# Nanobody design review: a Pseudomonas DUF2513 domain-containing protein

The nanobody covers a largely helical surface of a DUF2513 domain-containing protein from Pseudomonas. Leucine and valine side chains lie among glutamines and histidines, with acidic residues nearby and a C-terminal loop extending the site.

Target sequence: MKRNTEFAVSLLLLLEQVEDAEGLARHQLKELVGQSKHASSLASEELWDALDYHLRLLESAGFVTITPSPEGMAHDDVELTWDGHDYLDVNRPSESFNLNVKWPS

Starting nanobody: QVQLVESGGGLVQAGGSLRLSCAASGSSVSLDFVGWYRQAPGKQRDFLAVILSKGGTLYADSVKGRFTISRDNAKNTAYLQMNSLKVEDTAVYYCAALDKETLRLGYWGQGTQVTVSS

Folding the sequences together gives this model.
């Protein structure tokens, strides 16, 4: 699977936009990504694979931390790191992240 | 069976405020993850806000600073406080809540109409 820099930046933007908490559970991130423009171009299974792949890459780069949950991988907590913030500040796209809700789903 | 019921919609003048409620029932519905959405005539459904299990929130840019999502677990109800309403906010408003079995926003209300007059 190839790294998609636009998709990776979108994940960082989503994590940055969460207020009053430090992260998202993996299942919450999957749900919100499923409501984004990225869901219109991929089947759900392909989208989840791409998301999990990019989360591993972002963690390996030190841009996110993934804290394992005793409730299972769906509940793993994903948090943006200082280095993730720095990367986003340098590489911020001109357009903001937008959710694209499919109707009627 | 109805698992989520929105209420609090109505007619309001521009600049006014409304508070929407989303009352949950049933064992499979969880307010640990709740979203508010709206759909104007002839448009796609738009994301407005979510509230997460840890109390974190996310807002669409178009409503940030004007709308506030919250929940009251004792009443099994989520809320959307809408201030500084504009004619462009006219829409049917929907809440969605977590399905504990699928871990998706699988429960949706039937919607409540909000009409903002100039």
């Amino acid at each position: 699977m190839k790294r998609n820099t636009e998709f990776a930046v979108s994940l960082l933007l989503l994590l940055e936009q969460v207020e009053d908490a430090e992260g998202l559970a993996r299942h919450q991130l999957k749900e919100l990504v499923g409501q984004s423009k990225h869901a219109s171009s991929l089947a759900s299974e392909e989208l989840w694979d791409a998301l999990d792949y990019h989360l591993r890459l972002l963690e390996s780069a030190g841009f996110v931390t993934i804290t394992p949950s005793p409730e299972g991988m769906a509940h793993d907590d994903v948090e943006l790191t200082w280095d993730g913030h720095d990367y986003l500040d340098v590489n911020r796209p001109s357009e903001s992240f937008n959710l694209n809700v499919k109707w009627p789903s | 069976q109805v698992q989520l019921v929105e209420s609090g919609g109505g007619l309001v003048q521009a600049g006014g405020s409304l508070r929407l409620s989303c009352a949950a029932s049933g064992s499979s519905v969880s307010l640990d993850f709740v979203g508010w959405y709206r759909q104007a005539p002839g448009k796609q459904r738009d994301f407005l806000a979510v509230i997460l299990s840890k109390g974190g929130t996310l807002y669409a840019d178009s409503v940030k600073g004007r709308f506030t999502i919250s929940r009251d677990n004792a009443k099994n109800t989520a809320y959307l406080q809408m201030n500084s309403l504009k004619v462009e906010d006219t829409a049917v408003y929907y809440c969605a809540a977590l399905d504990k079995e699928t871990l998706r926003l699988g429960y949706w209300g039937q919607g409540t109409q909000v009409t903002v007059s100039s």

All structures and binding effects here are computed, so they are plausible estimates rather than measurements. Numbering is sequential along each chain.

Initially, CDR1 and CDR3 meet the target helix bearing H27, Q28, E31 and L32. CDR2 reaches target V18, E19, L24 and D77, while the framework contacts target Q35 and L99. The starting design is the first running best, and changes carry forward only where stated.

## 1. F33K+Y59R

F33K+Y59R is strongly disfavored by the calculation. Beforehand, CDR1's F33 rests against target Q28, E31 and L32, while CDR2's Y59 only grazes target E19. The mutant has no reliably predicted placement. Losing the aromatic surface may be costly, but neither change can be singled out.

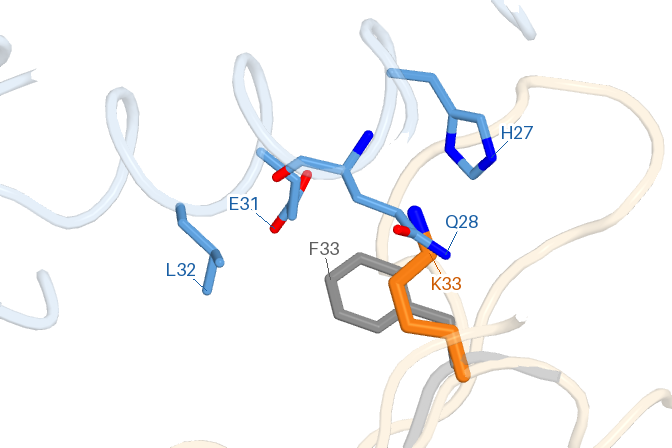
F33K laid onto the earlier pose, with the old side chain gray, the new one orange, and target H27, Q28, E31 and L32 blue. The close-ups each come from a single predicted structure, whose polar contacts are dashed; some don't hold up in repeat predictions, and the text doesn't count them.

## 2. L98E+R104E

L98E+R104E, both in CDR3, is expected to enhance affinity. Binder L98 lies against target H27, which E98 hardly reaches. Binder R104 contacts target W48 and forms a salt bridge with E31; E104 instead pairs with target K30 and hydrogen-bonds to target S44. These bonds may outweigh its contact with the like-charged E31. Both changes enter the running best.

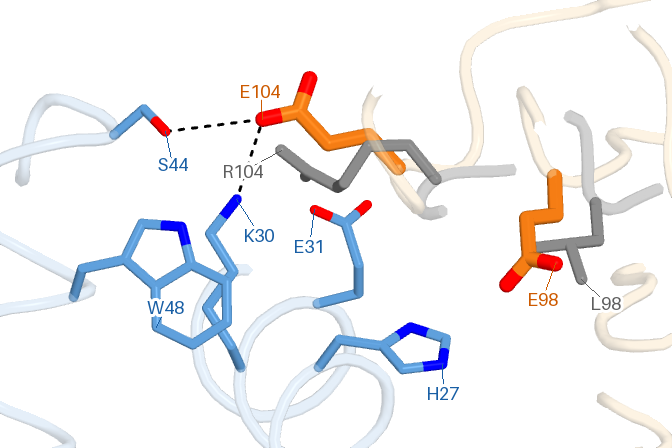
L98E+R104E with target H27, K30, E31, S44 and W48.

## 3. L58T+L105Y

L58T+L105Y is expected to reduce affinity greatly. In CDR2, position 58 switches its contact from target Q17 to V18. In CDR3, Y105 leans on target E31 but lacks leucine's backbone hydrogen bond to it, and binder L103 loses its backbone bond to target H27. A new bond from binder E98 to H27 apparently cannot compensate.

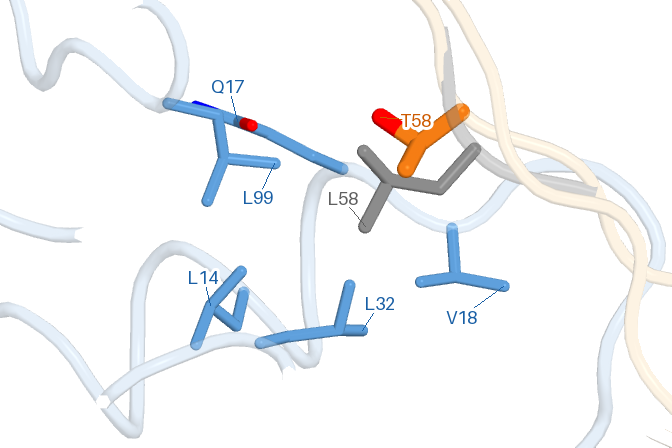
L58T among target L14, Q17, V18, L32 and L99.

## 4. T57K+E104R

T57K+E104R is favored by the calculation. CDR2's K57 keeps threonine's backbone hydrogen bond with target E19 and adds a salt bridge to target D20. Restoring binder R104 trades the bonds to target K30 and S44 for the original E31 salt bridge. Both positive charges find acidic partners, which plausibly explains the gain. The running best now carries T57K+L98E relative to the start.

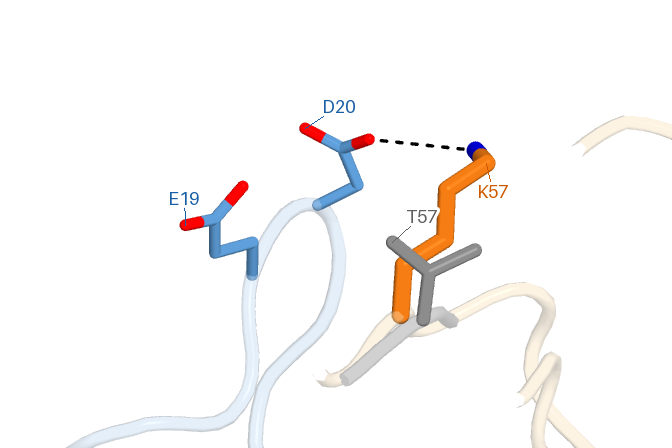
T57K beside target E19 and D20.

## 5. F33M+L105F

With F33M+L105F, affinity is expected to fall. Binder M33 retains contact with target Q28 and E31, and F105 engages E31 much as leucine does. The losses lie elsewhere: binder L52 leaves target V18, and backbone bonds to target Q28 and H27 disappear. The fit may loosen, through either change.

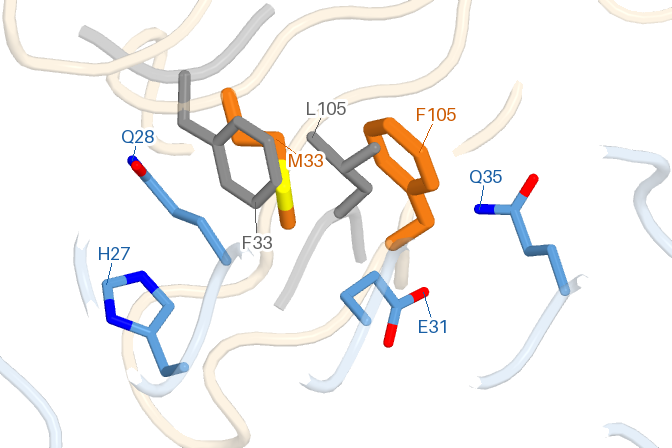
F33M+L105F with target H27, Q28, E31 and Q35.

## 6. L58Y+L103N

L58Y+L103N is heavily disfavored by the calculation. Binder Y58 keeps its contact with target Q17 and adds L32. In CDR3, L103 nestles against target H27 and H75, with a backbone bond to H27. Asparagine still touches H27 and hydrogen-bonds to H75, but gives up that backbone bond and the H75 packing. A polar bond may be a poor substitute for covering a histidine ring.

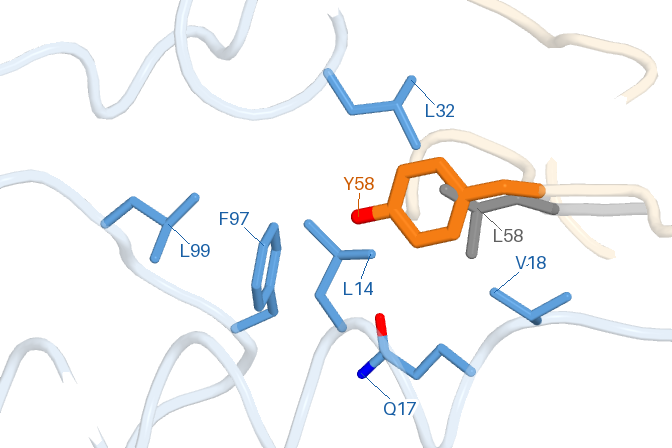
L58Y among target L14, Q17, V18, L32, F97 and L99.

## 7. L58Y+L103M

L58Y+L103M is expected to reduce affinity. Binder Y58 now contacts target L14, Q17 and L99, hydrogen-bonding to Q17 and the target F97 backbone. Binder M103 covers target H27, A74 and H75 but lacks the backbone bond. This mutant differs from the preceding one only at 103 and suffers less, suggesting that a nonpolar side chain suits that position better.

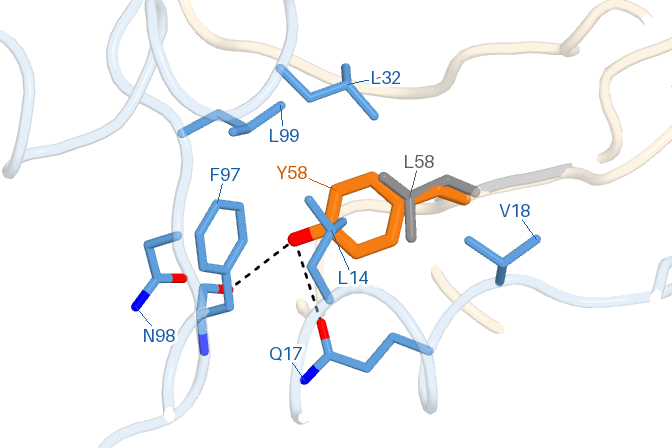
L58Y with target L14, Q17, V18, L32 and F97 through L99.

## 8. D32K+L52G

For D32K+L52G, a large drop in affinity is expected. CDR1's position 32 only brushes the target in either form. CDR2's L52, however, fits against target V18, L24 and Q28, and glycine leaves just a glancing Q28 contact. Losing this hydrophobic packing is the likelier cause, although binder K54 also loses its salt bridge to target E79.

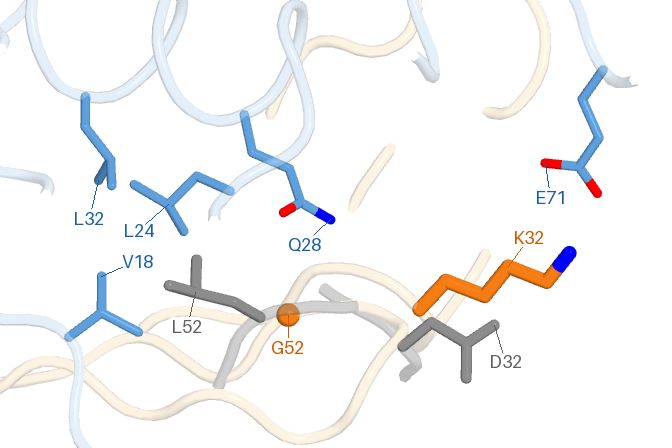
D32K+L52G with target V18, L24, Q28, L32 and E71.

## 9. S53A+L103S

S53A+L103S is strongly disfavored by the calculation. Alanine removes the CDR2 hydroxyl that hydrogen-bonds to target Q28, while the short S103 keeps target H27 but no longer reaches H75. Both positions retain their backbone bonds, which points toward the lost side-chain interactions.

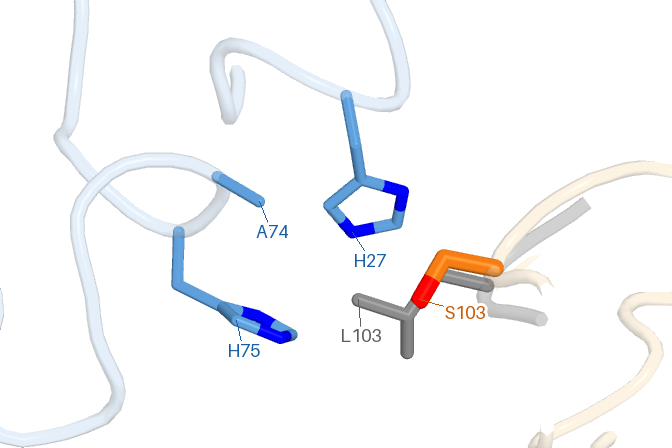
L103S beside target H27, A74 and H75.

## 10. G56M+L58I

G56M+L58I is expected to weaken binding substantially. CDR2's G56 skims the target loop from V18 to A21, whereas methionine presses against target V18 and L24. Binder I58 still meets target Q17. The nanobody shifts, and its L52 loses target V18, so the added bulk may displace existing contacts.

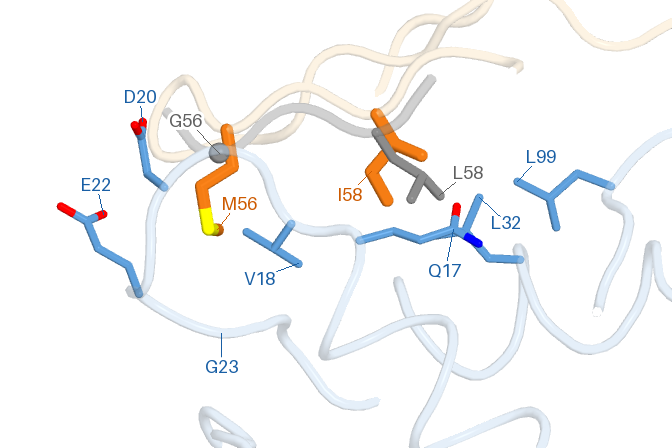
G56M+L58I with target residues including Q17, V18, D20 and L32.

## 11. S53A+L103I

S53A+L103I is disfavored by the calculation. The side-chain bond to target Q28 again disappears, and binder I103 holds target H27 but loses H75. The penalty is smaller than for S53A+L103S, so isoleucine outperforms serine here, perhaps by offering more nonpolar surface.

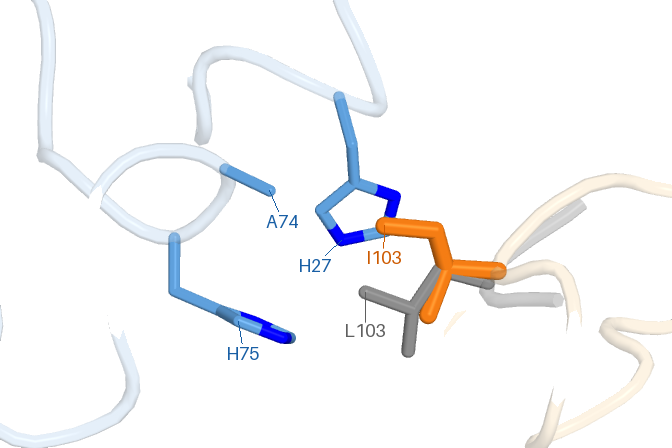
L103I beside target H27, A74 and H75.

## 12. S53L+K57H

S53L+K57H is expected to lower affinity. Binder L53 keeps only the backbone bond to target Q28. Binder H57 preserves the backbone pairing with target E19, but replaces the D20 salt bridge with packing and a hydrogen bond. Histidine is usually neutral and may suit this acidic loop less well, though either change could be responsible.

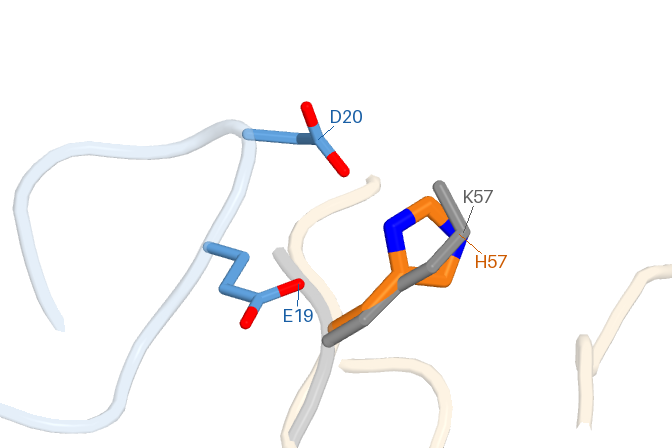
K57H beside target E19 and D20.

## 13. L58F+L103I

L58F+L103I is sharply disfavored by the calculation. The original leucines contact target Q17 from position 58 and target H27 and H75 from position 103. No dependable binding arrangement emerges for the mutant, so new contacts cannot explain the result.

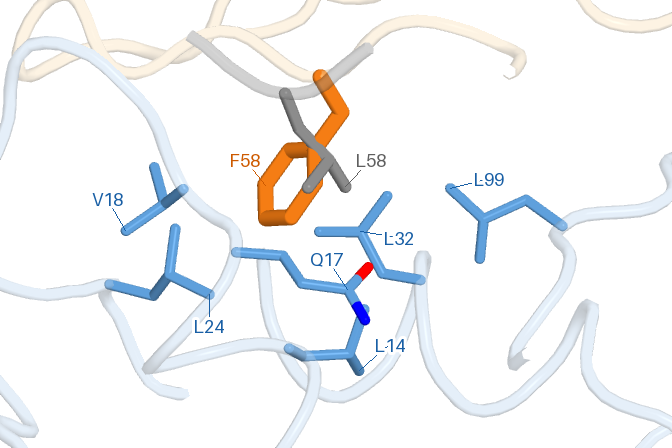
L58F with target L14, Q17, V18, L24, L32 and L99.

## 14. S28D+L105F

S28D+L105F is expected to enhance affinity. CDR1's position 28 has no persistent target contact before or after, and F105 preserves leucine's packing and backbone bond with target E31. Elsewhere, binder F33, Q44 and D46 gain contacts with target L32, H38 and N100, respectively, while framework contacts with target V101 disappear. The local contacts do not explain the gain, and L105F also appears in the disfavored F33M+L105F. Both changes join the running best.

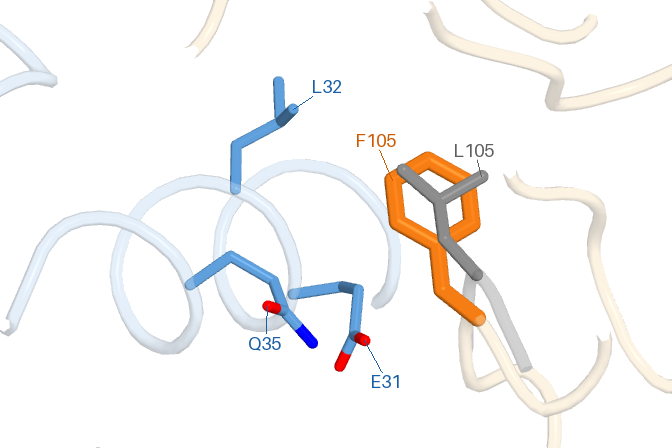
L105F beside target E31, L32 and Q35.

## 15. F33P+L103N

With F33P+L103N, affinity is expected to fall steeply. Proline keeps target E31 but loses phenylalanine's contacts with Q28 and L32. Binder N103 leaves target H27 and H75 for K30, and the nanobody changes position. Removing two hydrophobic supports together probably unsettles its grip on the helix.

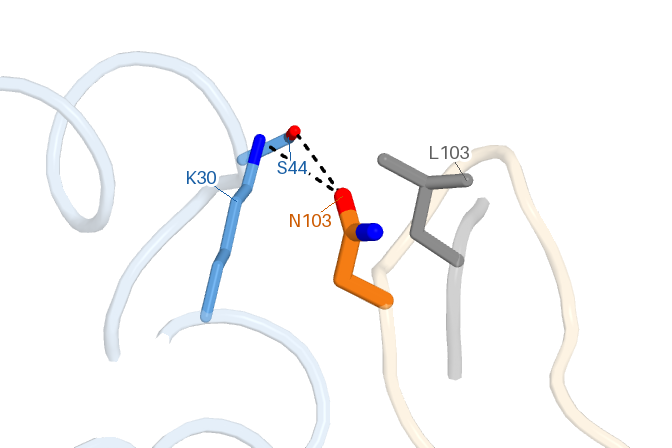
L103N near target K30 and S44, with the old binder laid onto the new pose.

## 16. E98Q+F105Y

E98Q+F105Y is strongly disfavored by the calculation. Binder Q98 turns a marginal contact with target H27 into a hydrogen bond, and Y105 adds target Q35 while retaining E31. However, framework contacts with target H38 and N100 give way to others with target V101 and W103. That rearrangement may cost more than the local gains provide.

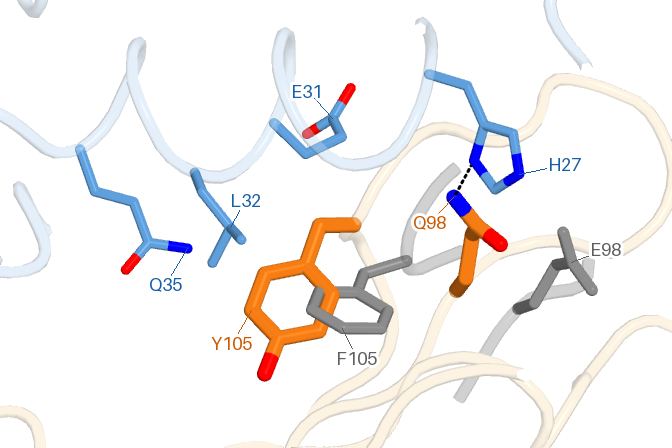
E98Q+F105Y with target H27, E31, L32 and Q35.

## What this target wants from a binder

The best design overall is mutant 14, carrying S28D+T57K+L98E+L105F. The calculation strongly favors it over the start and predicts its interface with confidence.

Final sequence: QVQLVESGGGLVQAGGSLRLSCAASGSDVSLDFVGWYRQAPGKQRDFLAVILSKGGKLYADSVKGRFTISRDNAKNTAYLQMNSLKVEDTAVYYCAAEDKETLRFGYWGQGTQVTVSS

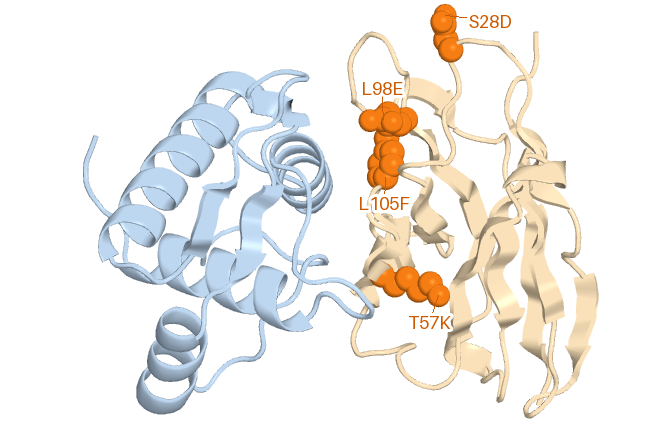
The final complex, with the target pale blue, the binder pale orange and side chains that differ from the start as orange spheres.

The predictions favor a hydrophobic core of contacts: aromatic F33 against target Q28, E31 and L32, L52 against target V18 and L24, L58 beside target Q17, and L103 across target H27 and H75. Every mutant replacing L58 or L103 is disfavored, and matched comparisons at 103 prefer nonpolar side chains to polar ones.

Around this core, they favor positive charges facing acids: binder K54 at target D77 and E79, K57 at target D20, and R104 at target E31, although glutamate at 104 also appears in a favored mutant. The best design also keeps the S53 hydroxyl on target Q28 and F105 against target E31.

The predictions argue against stripping hydrophobic surface from binder positions 33, 52 or 103, adding bulk at G56, or placing tyrosine at 105. Because the changes come in pairs, most single-position preferences remain inferences. Extra local contacts often accompany a worse prediction, so each change is best judged across the whole interface.